Engineer: How does an antibody Fv grip a mostly helical surface where lysines and acidic residues mix with a few nonpolar side chains? That is the problem at this site on large ribosomal subunit protein bL17, from unclassified Chloroflexota.

The target sequence: MKHKIQRRRFDMPTSQRMAMLRNLTTDVLKYGYVKTTEARAKELRRLVDRMITLGKKDNYESKKKASGFIYDKNTVKKLFIEIAPKYSDRNGGYTRVIKLPNRKGDDSKMARIELV

The starting Fv: VH: QVQLTESGPGLVAPSQSLSITCTVSGFSLTADGVHWVRQPPGKGLEWLVVIFTDGKPKYNSALKSRLSISKDNSKSQVFLKMNSLQTDDTAMYYCARLDDYDYWGQGTTLTVSS VL: DIELTQSPATLSVTPGDSVSLSCRASQSVRIRLHWYQQKSHESPRLLIKYADELASGIPSRFSGSGSGTDFTLSINSVETEDFGMYFCQQSKRFPYTFGGGTKLEIK

Predicted starting complex, target first:
Amino acid sequence: MKHKIQRRRFDMPTSQRMAMLRNLTTDVLKYGYVKTTEARAKELRRLVDRMITLGKKDNYESKKKASGFIYDKNTVKKLFIEIAPKYSDRNGGYTRVIKLPNRKGDDSKMARIELV
Amino acid sequence: QVQLTESGPGLVAPSQSLSITCTVSGFSLTADGVHWVRQPPGKGLEWLVVIFTDGKPKYNSALKSRLSISKDNSKSQVFLKMNSLQTDDTAMYYCARLDDYDYWGQGTTLTVSS
Amino acid sequence: DIELTQSPATLSVTPGDSVSLSCRASQSVRIRLHWYQQKSHESPRLLIKYADELASGIPSRFSGSGSGTDFTLSINSVETEDFGMYFCQQSKRFPYTFGGGTKLEIK
């Protein structure tokens, strides 16, 4: 495993960062979008795409993996019943990232990630 | 506990528009989607349209030019409109909960006749 | 659109018989195939979801099997209340589609 310091901000431990990404992924699936930093939005693209791909597979292992990542049981149900059939004709590219004005206070680059 | 109830005009003349309402209880329209299915007398079931929890629709492409769907989450109501009715649109119209596939309304009859 | 073909169109049976109803999809729906019963003048009633999961409140004499394109609804020891129409429905992709139905009638 490569040294993780180059990939991680010093203001957040790896376990807390993954918990934050899981919450944001859940929110994108639950609400259809989230506003966050641009860097986080880019990482969320892969995680959301992975979850929607699991929703399309329709097997026990996929349900188990999705339930282990997504905290909210109703969002897992929504993923498999509403979201996955909506994207049955598409392979990947289930989100778009829209740049927003920088956040005042710390001038962070902000973005909206949303389901297409 | 979960209930869906359709209400509509019953009889409509050809070329006119259908407007029917599905009133739901026992679940939130922000938690589950609703879809519409019709059944001509003595015939099978035809899926028409869904409205998702976020308010976006997906239409049966064969009917898309004539259908529109909307909802009011606070009133727990879904509204279906179909334009340019013809006699072969005569059918029972059902709304049903999208999730779990388990709850259907009792249906409302539409007769399209001069 | 995914076409669902049900066979036979009609089954005439005596109460106590066991029967199997077929649903064939024009392309794989994996396990996203559901079975409904519809009695005269009633709305459809869910029997089986996701090919083989018995719906709440449905008697255990009903069962489902299959995956991909070939699906079966089985009724072990048909009772008088079981006569009516049976439909399959896929939810793999929109538009959802239904089979043409199988009529289960008393012999």

Analyst: Charge and shape both need attention. Every structure and binding outcome here is computed from a model of the complex, and none is measured. Numbering is sequential along each chain, and each candidate is made from and compared with the working design, the best so far.

Engineer: Can I order VL K92E without worrying about losing binding?

Analyst: No, predicted binding drops sharply. In CDR-L3, VL K92 only grazes target D58, P85 and S88, yet the glutamate variant has no reliable pose. Placing an acid near target D58 plausibly causes repulsion.

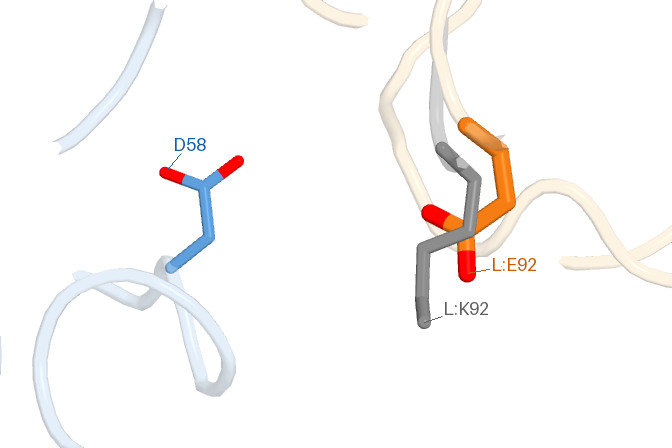
VL K92E beside target D58, with the old side chain gray, the new one orange and the target blue. Throughout, dashed lines are the polar contacts of just the one model drawn; the discussion ignores those that don't recur across predictions.

Engineer: For VH T53E, which way does binding move?

Analyst: Steeply downward, in the prediction. VH T53, in CDR-H2, hydrogen-bonds to target K78 and E82, and its backbone also bonds to E82. The variant cannot be placed confidently. Glutamate might suit the lysine, but probably crowds and repels E82.

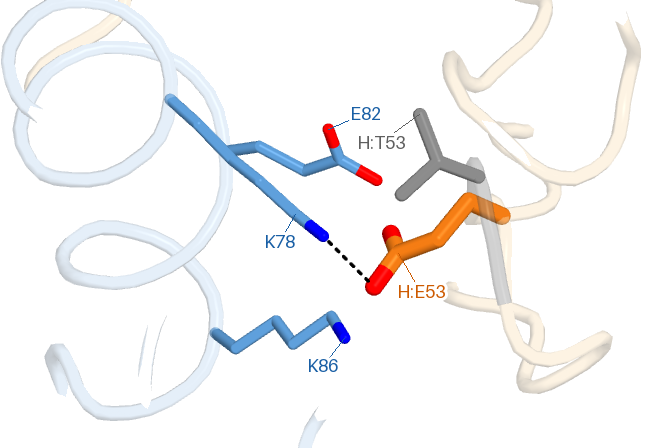
VH T53E with target K78, E82 and K86.

Engineer: Where does VH T53I with VL F94L stand against the working design?

Analyst: It is predicted to fall far behind, with no dependable pose. Isoleucine lacks threonine's hydrogen-bonding hydroxyl, while leucine replaces a CDR-L3 ring resting on target P85 and K86. Either loss could be responsible.

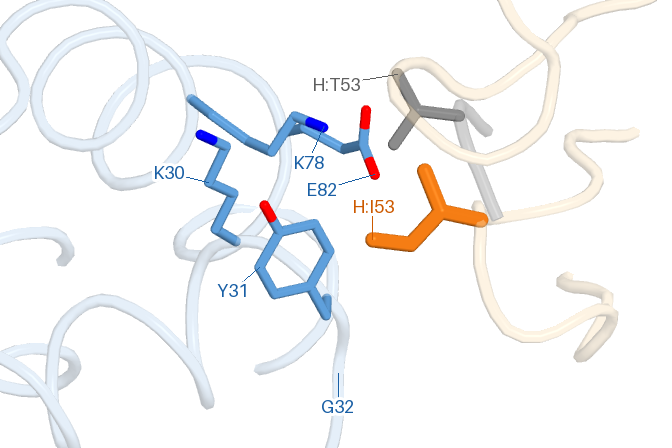
VH T53I with target K30, Y31, G32, K78 and E82.

Engineer: Does VH F52Y bind more tightly or more loosely?

Analyst: More loosely, as modelled. Both rings at this CDR-H2 position lie against target E82 and K86, and VL K92 even gains a salt bridge to target D58. The contacts do not explain the decline.

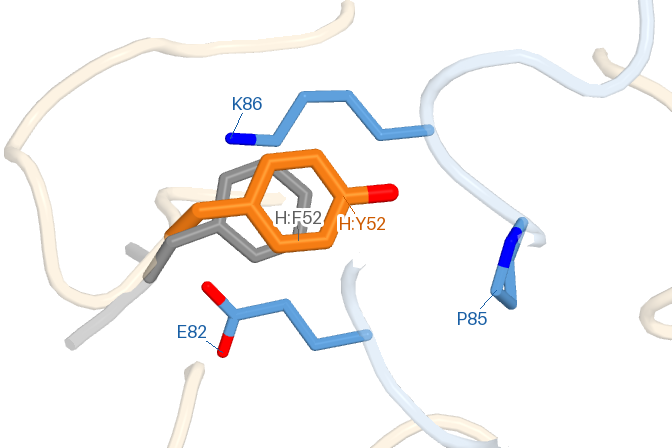
VH F52Y with target E82, P85 and K86.

Engineer: Is VL R30K better, worse or a tie?

Analyst: A predicted tie. This CDR-L1 side chain keeps its positive charge and shifts from target K57 to D58, while VL F94 loses contact with target K86. With no clear gain, arginine stays.

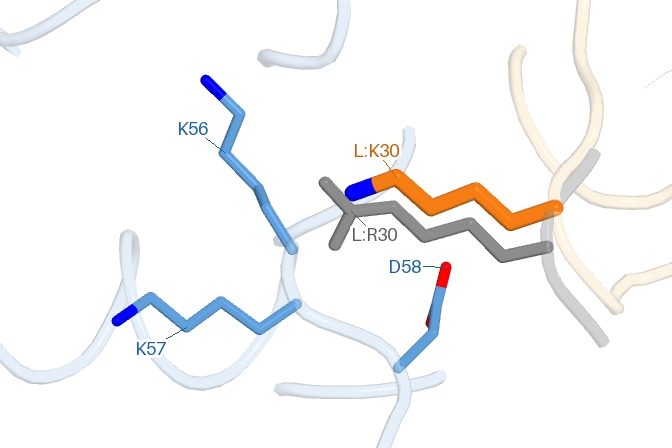
VL R30K with target K56, K57 and D58.

Engineer: Can I order VL K92R and expect to keep binding?

Analyst: No, binding is expected to weaken. Arginine still brushes target P85 and S88 but loses lysine's light contact with D58. Positive charge alone seems insufficient here, and the broader guanidinium group may fit less well.

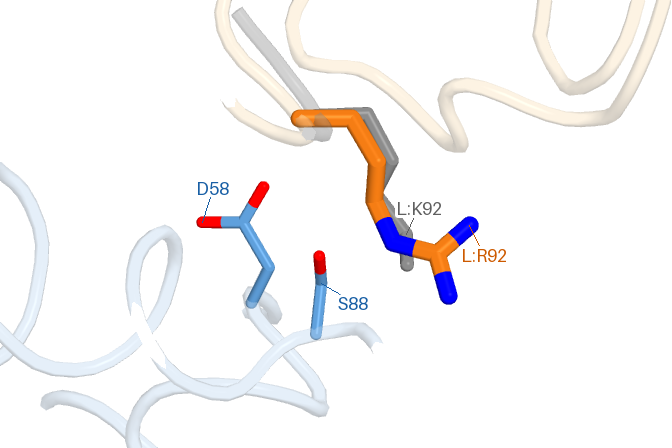
VL K92R with target D58 and S88.

Engineer: In which direction does VH F52N with VL R93K take binding?

Analyst: Far downward, by prediction, leaving the pose uncertain. Asparagine removes the ring lying against target E82 and K86. Lysine keeps the charge of the CDR-L3 arginine that pairs with target D89, but changes its reach and geometry. Their effects cannot be separated.

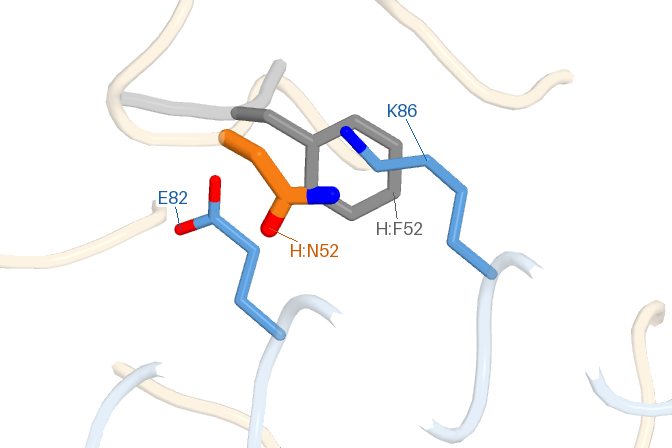
VH F52N, laid onto the earlier design's pose, with target E82 and K86.

Engineer: Where does VH D32M with VH T53I stand?

Analyst: Behind the working design in predicted binding. VH D32, in CDR-H1, has no steady target contact, and methionine only skims E82. VH I53 keeps its packing and backbone bond to target E82, but the side-chain hydrogen bonds to K78 and E82 disappear. VL F94 also leaves target K86. These losses may outweigh VH D100 settling against target I81 and VH D54 no longer sitting close to target E82, though neither substitution is isolated.

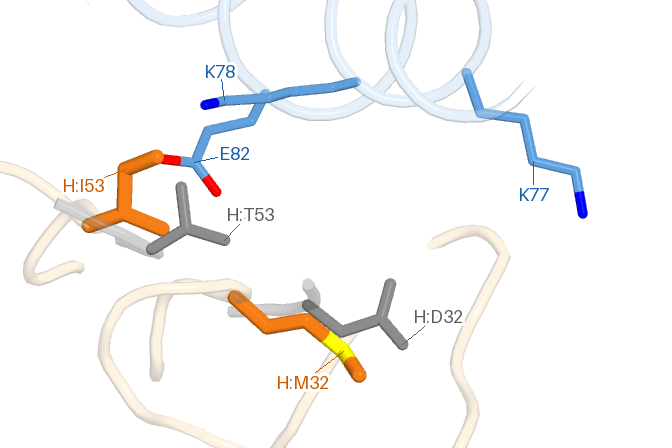
VH T53I and VH D32M with target K77, K78 and E82.

Engineer: Does VH L98N with VH D99S tighten or loosen binding?

Analyst: It tightens predicted binding, so both CDR-H3 substitutions enter the working design. Asparagine sits against target I81, which leucine hardly reaches. Serine trades aspartate's packing against I81 for a hydrogen bond to its backbone, and removes a negative charge near target E82.

Elsewhere, VL K92 gains a salt bridge to target D58 and VH D54 is no longer close to target E82, although VL F94 loses target K86. Less repulsion and a closer fit are plausible reasons, with credit going to the pair.

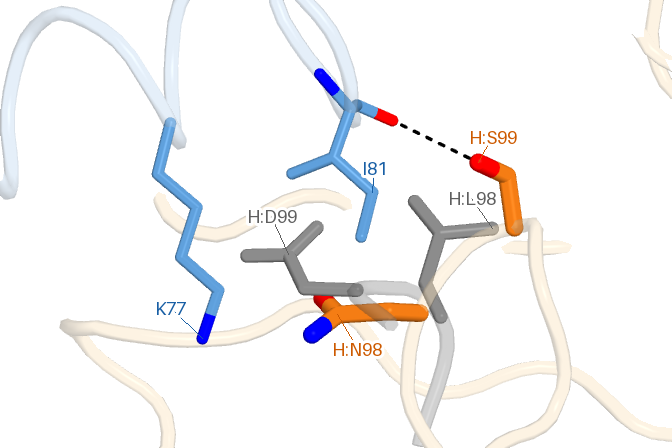
VH D99S and VH L98N with target K77 and I81, the old binder laid onto the new pose.

Engineer: How would you tag VH D54W with VL R93N: better, worse or tie?

Analyst: Worse, by a wide computed margin. The CDR-H2 tryptophan contacts target G32, K78, I83 and L115, and its backbone bonds to K86. However, the salt bridges from VH D54 to target K86, VL R93 to target D89 and VL K92 to target D58 all vanish, and VL N93 merely grazes target S88. The added packing apparently cannot replace that charge pairing.

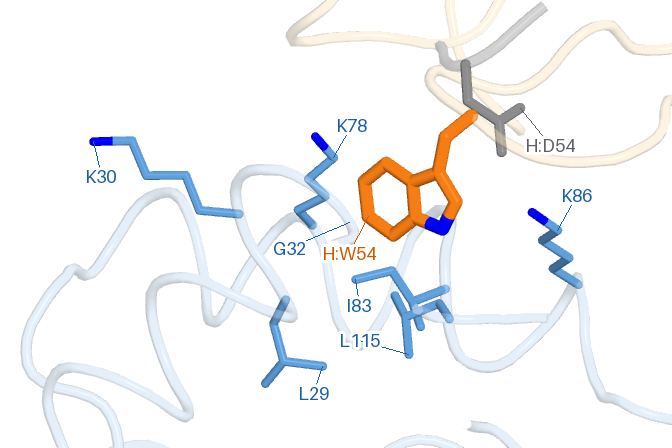
VH D54W with target L29, K30, G32, K78, I83, K86 and L115.

Engineer: Can I order VH F52I without risking binding?

Analyst: No, a large loss is predicted. The binder takes a different pose, with isoleucine against target D89 instead of E82 and K86. This suggests that phenylalanine's flat shape matters as well as its nonpolar character.

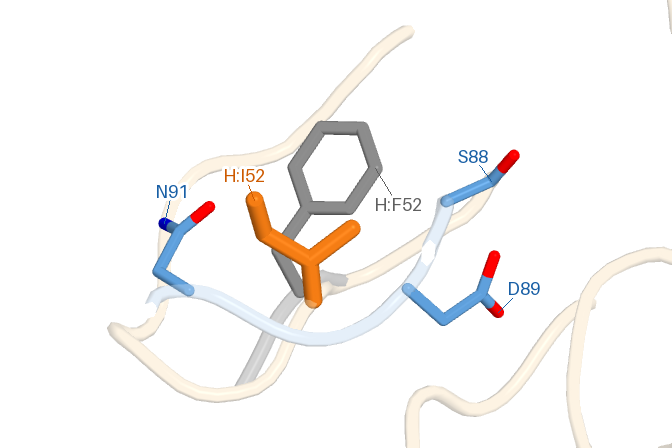
VH F52I with target S88, D89 and N91, the old binder laid onto the new pose.

Engineer: For VL Y96F, what is the direction of any change?

Analyst: Upward: predicted binding improves, and the substitution joins the working design. Either ring at this CDR-L3 position makes only glancing contact with target P85, while VH T53 gains packing against target K78. Removing the hydroxyl may subtly reseat the loops, but the local contacts offer no explanation.

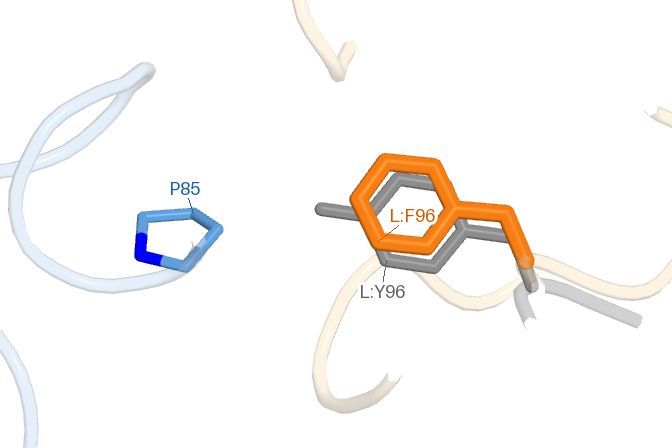
VL Y96F with target P85.

Engineer: Where does VH S99D with VH D100Y stand against that design?

Analyst: Behind it, according to the prediction. Aspartate touches target I81 but gives up serine's bond to its backbone. The neighbouring CDR-H3 tyrosine makes fuller contact with I81, and VH D32 gains a salt bridge to target K77, while VH T53 loses its packing against target K78. The lost backbone bond may matter, but either substitution could contribute.

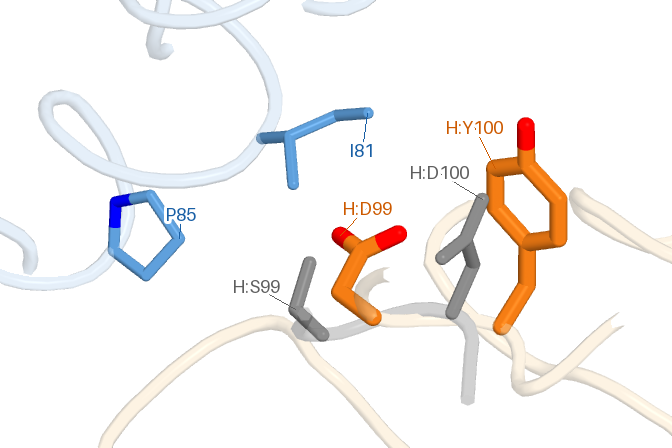
VH S99D and VH D100Y with target I81 and P85.

Engineer: Does VH N98Y hold the target more tightly or more loosely?

Analyst: Much more loosely, as modelled. Tyrosine keeps contact with target I81, bonds to its backbone and reaches E82. But VH T53 loses its hold on target K78 and its backbone bond to E82, and VH D54 comes close to that acid again. The bulky ring seems to gain its contacts at the expense of CDR-H2.

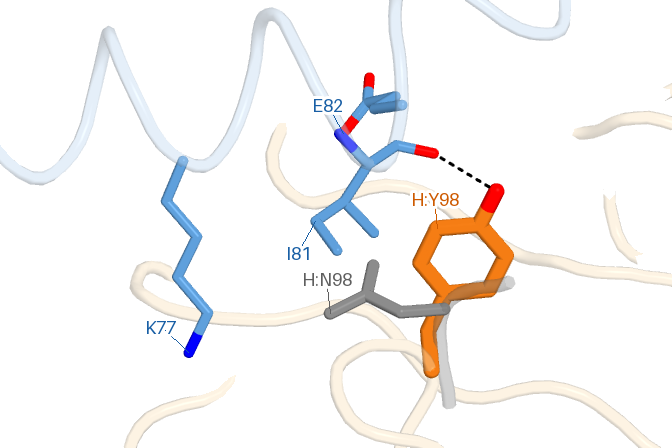
VH N98Y with target K77, I81 and E82.

Engineer: Better, worse or tie for VH F52D with VL Y50V?

Analyst: Far worse in the prediction, with no trustworthy pose. Aspartate replaces the ring beside target E82 with a potentially repulsive charge. Valine removes a CDR-L2 ring that lightly touches target F80 and I81. The VH change fits that position's sensitivity, but cannot take the blame alone.

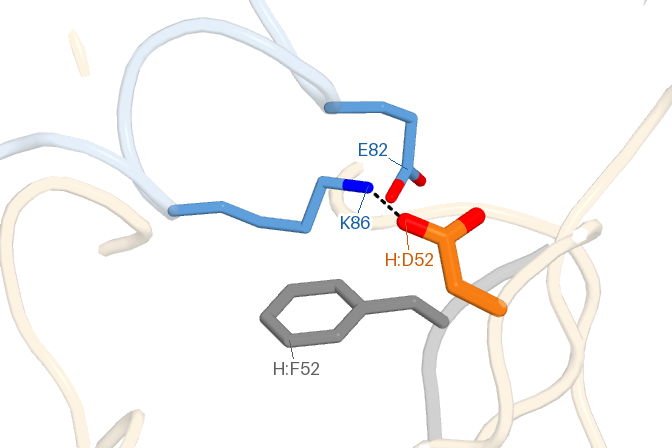
VH F52D with target E82 and K86.

Engineer: Which design comes out best overall?

Analyst: The one carrying VH L98N, VH D99S and VL Y96F. It is predicted to bind far better than the start, with a confidently modelled interface.

Its sequence: VH: QVQLTESGPGLVAPSQSLSITCTVSGFSLTADGVHWVRQPPGKGLEWLVVIFTDGKPKYNSALKSRLSISKDNSKSQVFLKMNSLQTDDTAMYYCARNSDYDYWGQGTTLTVSS VL: DIELTQSPATLSVTPGDSVSLSCRASQSVRIRLHWYQQKSHESPRLLIKYADELASGIPSRFSGSGSGTDFTLSINSVETEDFGMYFCQQSKRFPFTFGGGTKLEIK

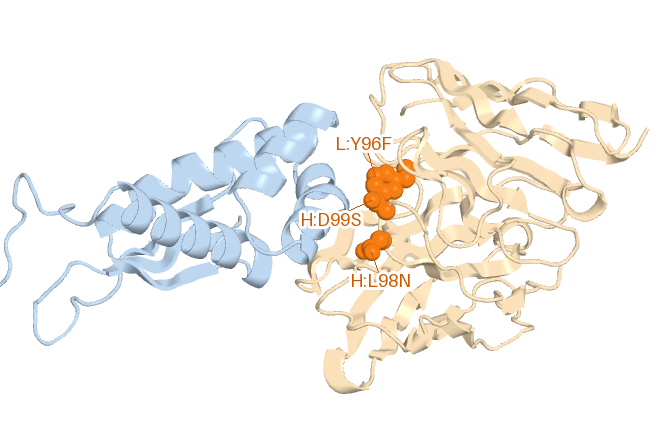
The whole final complex, with the target pale blue, the binder pale orange and side chains that differ from the start as orange spheres.

Engineer: What does this target want from a binder?

Analyst: The predictions favor a close fit along the target helix from K78 to K86. In CDR-H2, that means a plain aromatic ring at VH F52, a small hydroxyl-bearing side chain at VH T53 bonding to target K78 and E82, and an acid at VH D54 paired with target K86. In CDR-H3, they favor the compact, neutral, polar pair VH N98 and S99, which engage target I81 and its backbone.

The modelled VL supplies positive partners for the target's loop acids: VL R32 and K92 for target D58, and VL R93 for target D89. VL R32 also bonds to the backbone of target G55 and F80, though no substitution tests it. Near target P85, the favored design has phenylalanines at VL 94 and 96, while VL 30 accepts arginine or lysine.

The predictions argue against acids at VL 92 or VH 53, arginine at VL 92, replacing VH F52 even with tyrosine, and a bulky ring at VH 98. Above all, they disfavor gaining extra contact at the cost of the existing salt bridges and hydrogen bonds.